# Nanobody designs against a GNAT family acetyltransferase from Actinomadura madurae

Target sequence: MSPASPHFCFVADADGGPVGFVTGMVGPIGLFENRAGRIEDLFVLPAHRRRGLATELVDAAVAELGRRGVVVYNVEVPHDWRAGLAFWRRRRHWKQDAVVFSRYD

Starting nanobody, numbered sequentially along the chain: QVQLQESGGGLVQAGGSLRLSCAASRSIGGNSRVNWYRQPPGMQRELVATINSRGDTDYADSVKGRFTISRDRARNTVYLQMNSLKPEDTGVYYCNALVLSFPERVIREYWGQGTQVTVSS

Computed backbone of the complex, before any changes:
């Protein structure tokens, strides 16, 4: 089936069950309309980290976004999440471009 | 399903070399990351070397410059060339694969049974 939804998910299975996942989407981000892609969630259970699972999940998500024709790839990383910042700062081709301010009320 | 079989372990004198092999039961080269781990006696299993589907590699600091991971896609086999071996390299070496099943959008983890490497002084 062709991927009609702008969203996607990849799951990592290990030790008989799901231990991580990545989600993403294609959609309008600023002036890029539907040619921008975003990785929304990336999670690997602590006991399964440092095995390359997060990298493989990200690689799968990037490949999927590429197949959908995106020209820009984004991820938002909480500013106080040191492990996440370290992970993304080590990824080649990714750089810290912007700051996001949120309002929840 | 993927089965992984390690081979090439054994007893070797310090300063010597060994080549470990990890053979996969079917082709996984285009959609996989393969890792070598080792478990020294009485210690936790630790990552030694890794190679992704594009051929990019990385190594634990303790083995950089001495160990080389490589991939033979035609034979569905990943190798770990271990040179300048030291007694502290002694342990059980495990092959581990993270394989993407693209239709299902699932990455699955597989382990081999392990192969013993003993480096005598």

All structures and binding outcomes here come from prediction, and none has been measured.

## Design 1: N52S

Binder N52, in CDR2, only grazes target E56. The complex bearing N52S is predicted to be about as tight as the starting one. Serine makes no stable contact, so the asparagine probably contributes little. The starting sequence remains the incumbent.

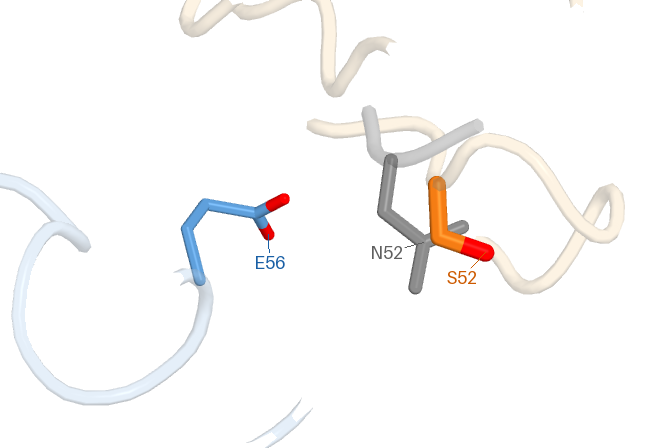
N52S beside target E56, with the old side chain in gray, the new one in orange and the target in blue. Only one of the repeated predictions is pictured each time, with dashes for its possible hydrogen bonds; the text goes by what most predictions agree on, which may be fewer bonds.

## Design 2: N35Y

Binder N35, in CDR1, hydrogen bonds to the backbone of target R51. The N35Y variant is predicted to bind worse. The nanobody cannot be placed with confidence, so the explanation is tentative: tyrosine may be too bulky here.

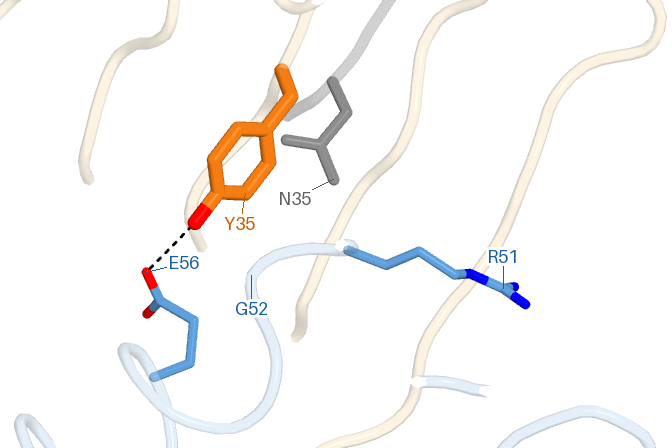
N35Y with target R51, G52 and E56.

## Design 3: E109R

Binder E109, in CDR3, pairs backbones with target D13, rests against A14 and forms a salt bridge with R51, though it lies near the like-charged D15. With E109R, predicted binding appears diminished. No reliable binding arrangement emerges. The charge reversal plausibly turns attraction to target R51 into repulsion.

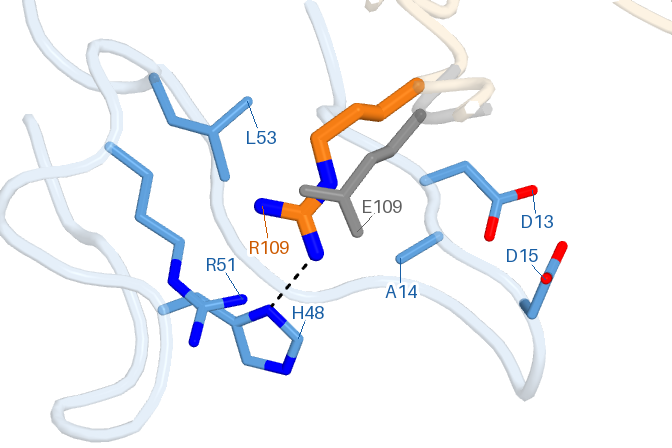
E109R with target D13, A14, D15 and R51.

## Design 4: R105F

Binder R105, in CDR3, lies against target F10, pairs backbones with V11 and forms a salt bridge with E64, close to the positive R68. Think of R105F as a predicted downgrade. Its placement is uncertain, but phenylalanine cannot supply a charge for target E64, which may explain the loss.

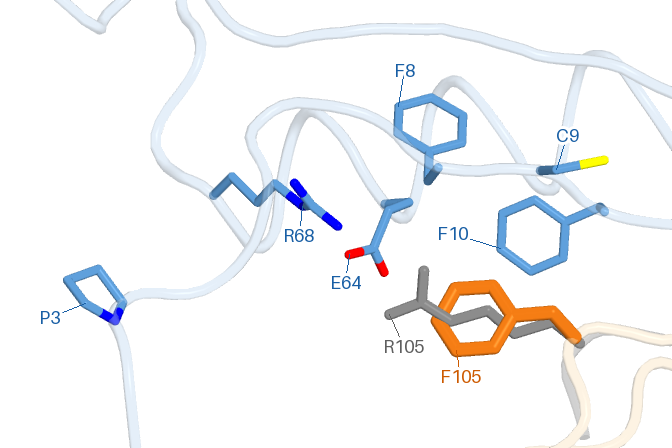
R105F with target F10, E64 and R68.

## Design 5: S32R, D56T, R105G

Binder S32 (CDR1) brushes target E56, binder D56 (CDR2) has no lasting contact, and binder R105 engages target F10, V11 and E64. Model output for the three replacements: impaired binding. Again the complex is poorly defined. Removing the arginine side chain is a plausible cause, but the effects cannot be separated.

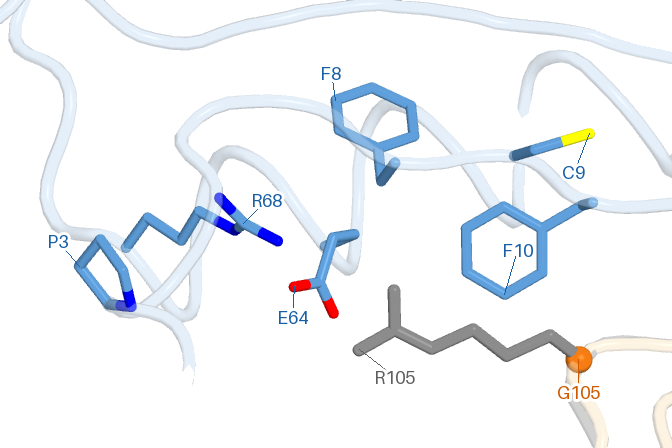
R105G with target F10, E64 and R68.

## Design 6: P103E

Binder P103, in CDR3, has no persistent contact with the target. The complex bearing P103E is predicted to be far tighter, and this design becomes the incumbent.

The glutamate makes no stable contact either. However, binder F102 now also leans against target helix residues A63 and E64, while binder R105 comes near the like-charged target R67. Releasing proline's backbone constraint may let the loop settle against the helix, and the added negative charge may also suit this arginine-bearing surface.

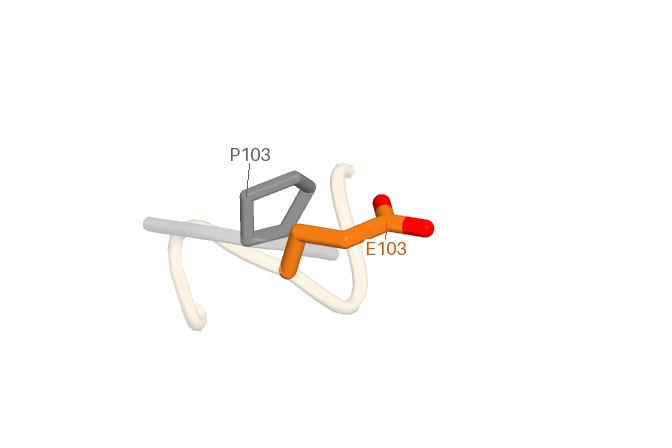
P103E, with no target residue close enough to draw.

## Design 7: S101N

Binder S101, in CDR3, makes no regular contact with the target. The S101N variant is expected to bind about as well as the incumbent, which stays. Asparagine also finds no partner, so the choice between these small polar residues seems unimportant.

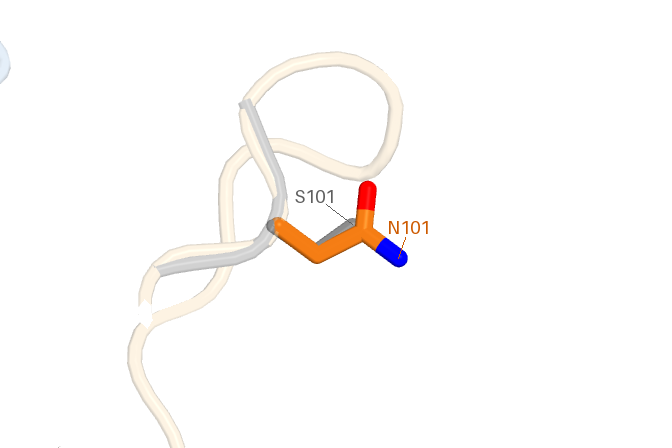
S101N, with no target residue near enough to show.

## Design 8: S101N, V106I, E109A

In CDR3, binder S101 is out of contact, V106 skims target F10, V11 and D13, and binder E109 bridges to target R51. With these replacements, predicted binding appears diminished.

The first two change no contacts. Binder A109 still meets target D13 and A14, but loses both the salt bridge and the unfavorable charge pairing with D15. The missing bridge is a likely cause, although E109A is not isolated.

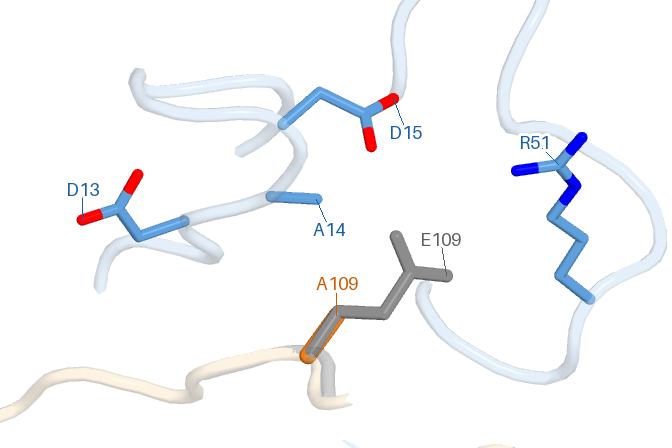
E109A with target D13, A14, D15 and R51.

## Design 9: R108L

Binder R108, in CDR3, makes only light contact with target D13. Think of R108L as a step down in predicted binding. Leucine sits more closely against the aspartate, so the contacts do not explain the loss. A purely aliphatic side chain may be a poor neighbor for a carboxylate.

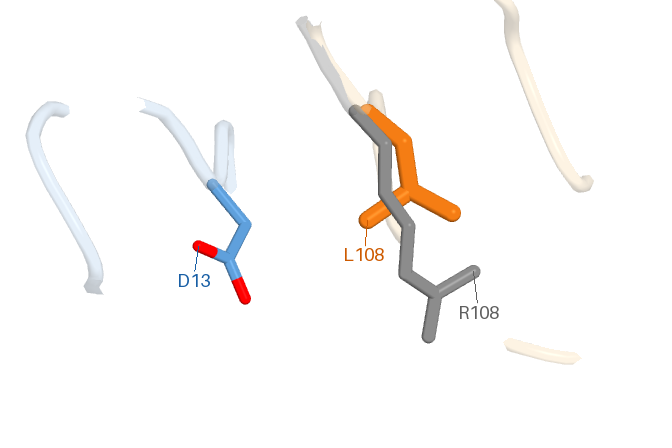
R108L beside target D13.

## Design 10: R33P, N35E, E109D

Binder R33, in CDR1, rests against target E56 and forms a salt bridge with it. Binder N35 now only grazes target R51, to which binder E109 bridges. Model output for this combination: impaired binding.

Binder P33 and the shorter D109 both lack the former salt bridges, and binder L98 loses target G52 and L53. New salt bridges join binder E35 to target R50 and R51, and binder R108 to target D13, while binder S53 hydrogen bonds to target E56. These gains apparently fail to compensate.

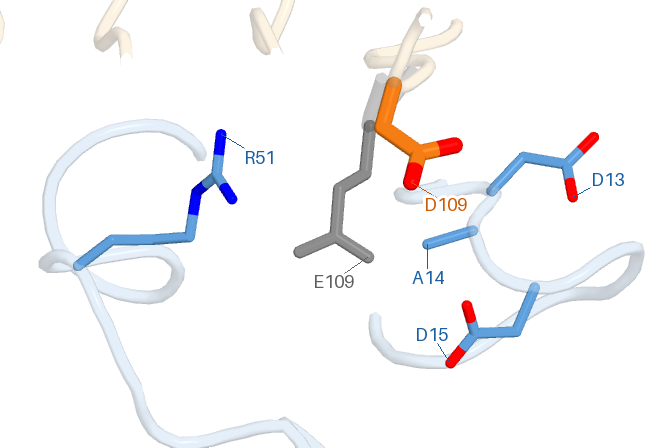
E109D with target D13, A14, D15 and R51.

## Design 11: V106I

Binder V106 lightly touches target strand residues F10, V11 and D13. The complex bearing V106I is predicted to be no different in strength, and the incumbent stays. Isoleucine makes the same glancing contacts. With both S101N and V106I neutral alone, E109A becomes the likeliest source of the loss in design 8.

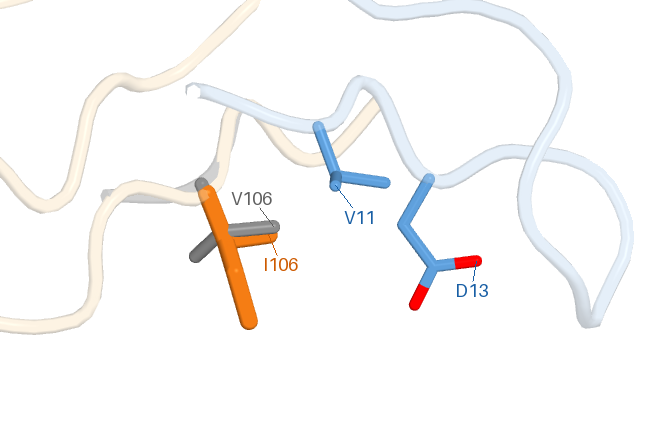
V106I with target V11 and D13.

## Design 12: L100N

Binder L100, in CDR3, nestles against target F10 on the strand and A60 on the helix. The L100N variant is predicted to bind worse. Asparagine hardly reaches either, suggesting that this nonpolar patch needs a hydrophobic cover.

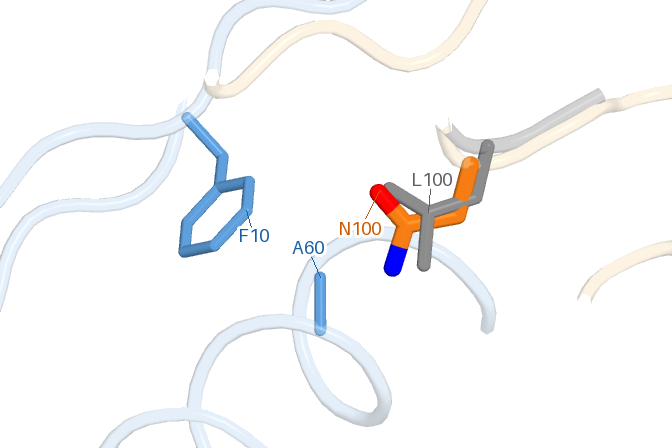
L100N with target F10 and A60.

## Design 13: L100K

This replacement takes the same binder leucine, against target F10 and A60, to a long, charged side chain. With L100K, modelled binding appears diminished. Lysine keeps target A60 and gains a salt bridge with E56, but lets go of F10. Binder F102 also trades target E64 for A60. The new charge pair seems worth less than the lost hydrophobic contact.

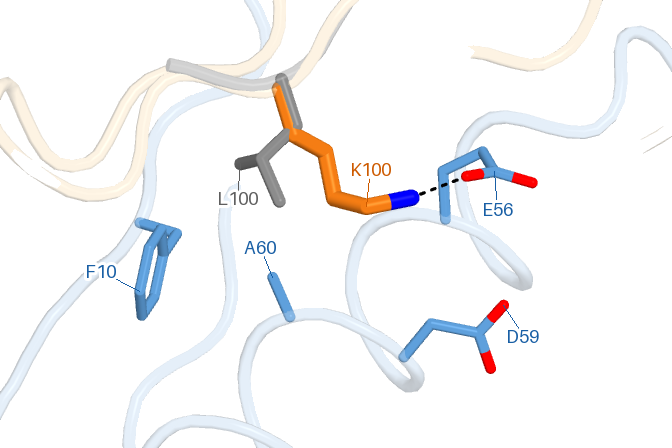
L100K with target F10, E56, D59 and A60.

## Design 14: R33H, L98Y, E109L

Binder R33 and E109 form salt bridges with target E56 and R51, respectively. Binder L98, in CDR3, lies against target G52, L53 and E56. Think of this set as a predicted downgrade.

Binder H33 contacts target G52 and hydrogen bonds to E56, binder Y98 retains only target L53, and binder L109 keeps target D13 and A14. Binder S53 gains hydrogen bonds to target E56 and D59. Losing the salt bridges may outweigh this, but no single replacement can be blamed.

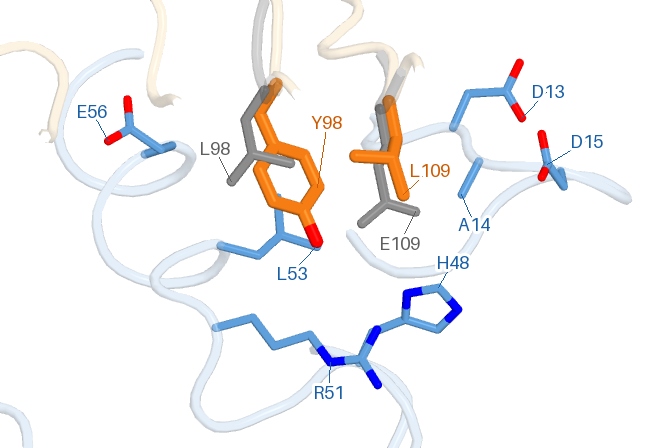
E109L and L98Y with target D13, A14, R51, L53 and E56.

## Design 15: R33V

Binder R33 meets target E56 through both close packing and charge. Model output for R33V: severely impaired binding.

Valine still touches target E56 but cannot form the salt bridge. Binder L98 loses target G52, binder R54 approaches the like-charged target R91, and binder E109 gains a hydrogen bond to the target D15 backbone. This single replacement suggests that the arginine is an anchor, consistent with designs 10 and 14.

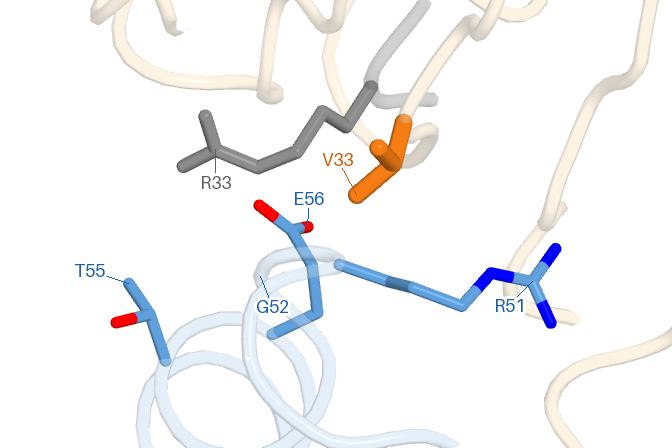
R33V with target R51, G52, T55 and E56.

## Design 16: L100M, R105K, V106I

Binder L100 covers target F10 and A60, binder R105 bridges to target E64, and binder V106 skims the target strand. The complex bearing these replacements is predicted to be looser.

Binder M100 and I106 preserve their contacts. Binder K105 keeps target F10 and V11 and avoids R67 and R68, but misses E64. Positive charge alone may be insufficient without arginine's reach, though the methionine could also contribute.

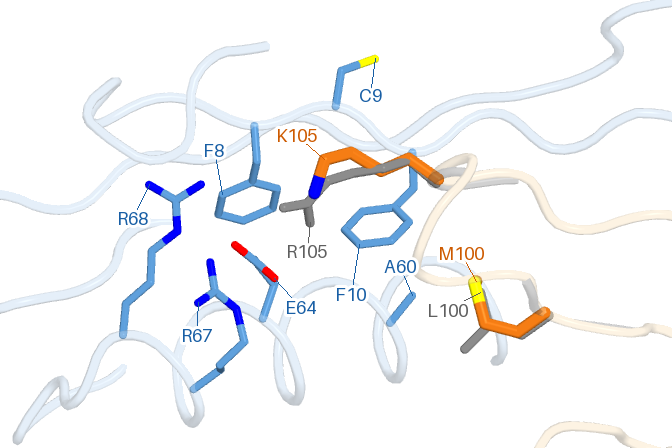
R105K and L100M with target F10, A60, E64, R67 and R68.

## Design 17: N52P, L98Y, R108Y

Binder N52 grazes target E56, binder L98 contacts target G52, L53 and E56, and binder R108 brushes target D13. The variant is predicted to bind better and becomes the incumbent, retaining P103E.

Binder Y98 lies against target R51 and L53, and binder Y108 against target D13. Binder P52 remains peripheral, but its neighbor S53 now hydrogen bonds to target E56 through both backbone and side chain. Binder R54 loses its salt bridge with target D59. Proline may steady CDR2 while the rings add contact surface, but this design cannot apportion the credit.

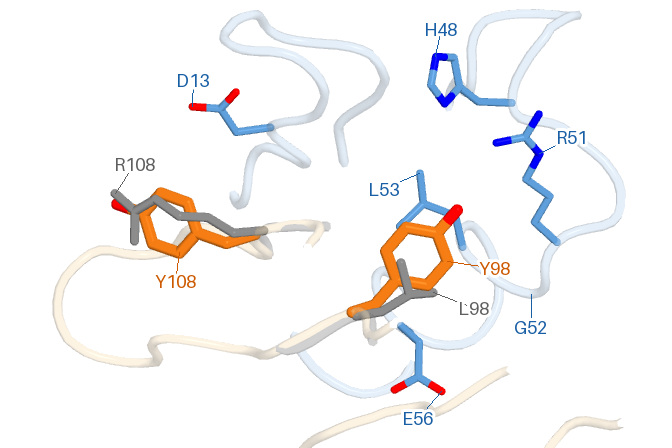
L98Y and R108Y with target D13, R51, G52, L53 and E56.

## Design 18: R54D, F102L, R105E

Binder R54, in CDR2, now only brushes target D59. Binder F102 spans target F10, A63, E64 and R67, and binder R105 bridges to target E64. With these replacements, predicted binding appears greatly diminished.

Binder D54 has no stable partner, L102 keeps only target F10, and binder E105 loses the salt bridge. Binder S53 releases target E56, and binder Y98 shifts from target R51 to E56. A weakened hold on the helix probably explains the drop, whichever replacement dominates.

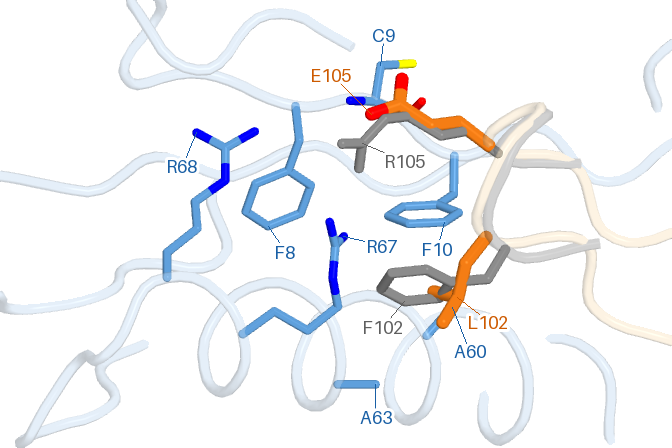
R105E and F102L with target F10, A63, R67 and R68.

## Design 19: P52N

Binder P52 makes marginal contact with target E56. Think of restoring asparagine as a predicted downgrade. The marginal contact persists and binder R54 regains its salt bridge with target D59, but binder S53 loses its hydrogen bonds to target E56. Proline therefore appears to help in this background, probably by positioning the serine.

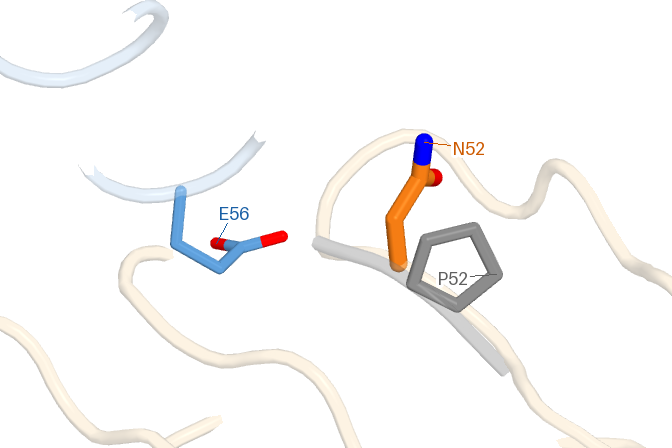
P52N beside target E56.

## What the predictions favor

The best design is design 17, which carries N52P, L98Y, P103E and R108Y. It has a confidently modelled interface and is predicted to bind far better than the start.

Its sequence: QVQLQESGGGLVQAGGSLRLSCAASRSIGGNSRVNWYRQPPGMQRELVATIPSRGDTDYADSVKGRFTISRDRARNTVYLQMNSLKPEDTGVYYCNAYVLSFEERVIYEYWGQGTQVTVSS

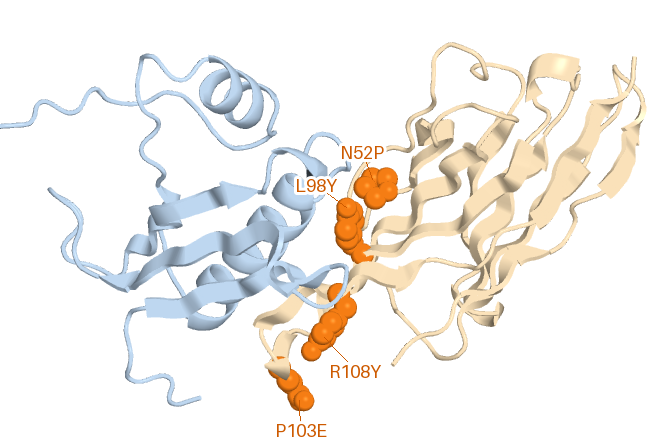
The final complex, with the target in pale blue, the binder in pale orange and the changed side chains as orange spheres.

The predictions favor a CDR3 that runs along the target strand, with the backbones of binder R105, I107 and E109 hydrogen bonding to target V11 and D13. Hydrophobic side chains fill the space between strand and helix: binder L100 and F102 around target F10, and binder I107, never varied here, against target A12, E56 and L57. The tyrosines at binder 98 and 108 fit, though their individual value is unresolved.

Long, complementary charges appear to secure this surface: binder R33 to target E56, binder R105 to target E64, and binder E109 to target R51. Loop shape also seems to matter, with glutamate favored over proline at binder 103 and proline over asparagine at binder 52.

Conservative changes at binder 101 and 106 are tolerated. The predictions argue against shortening, neutralizing or reversing the anchoring charges, and against polar residues at binder 100, tyrosine at 35 or leucine at 108.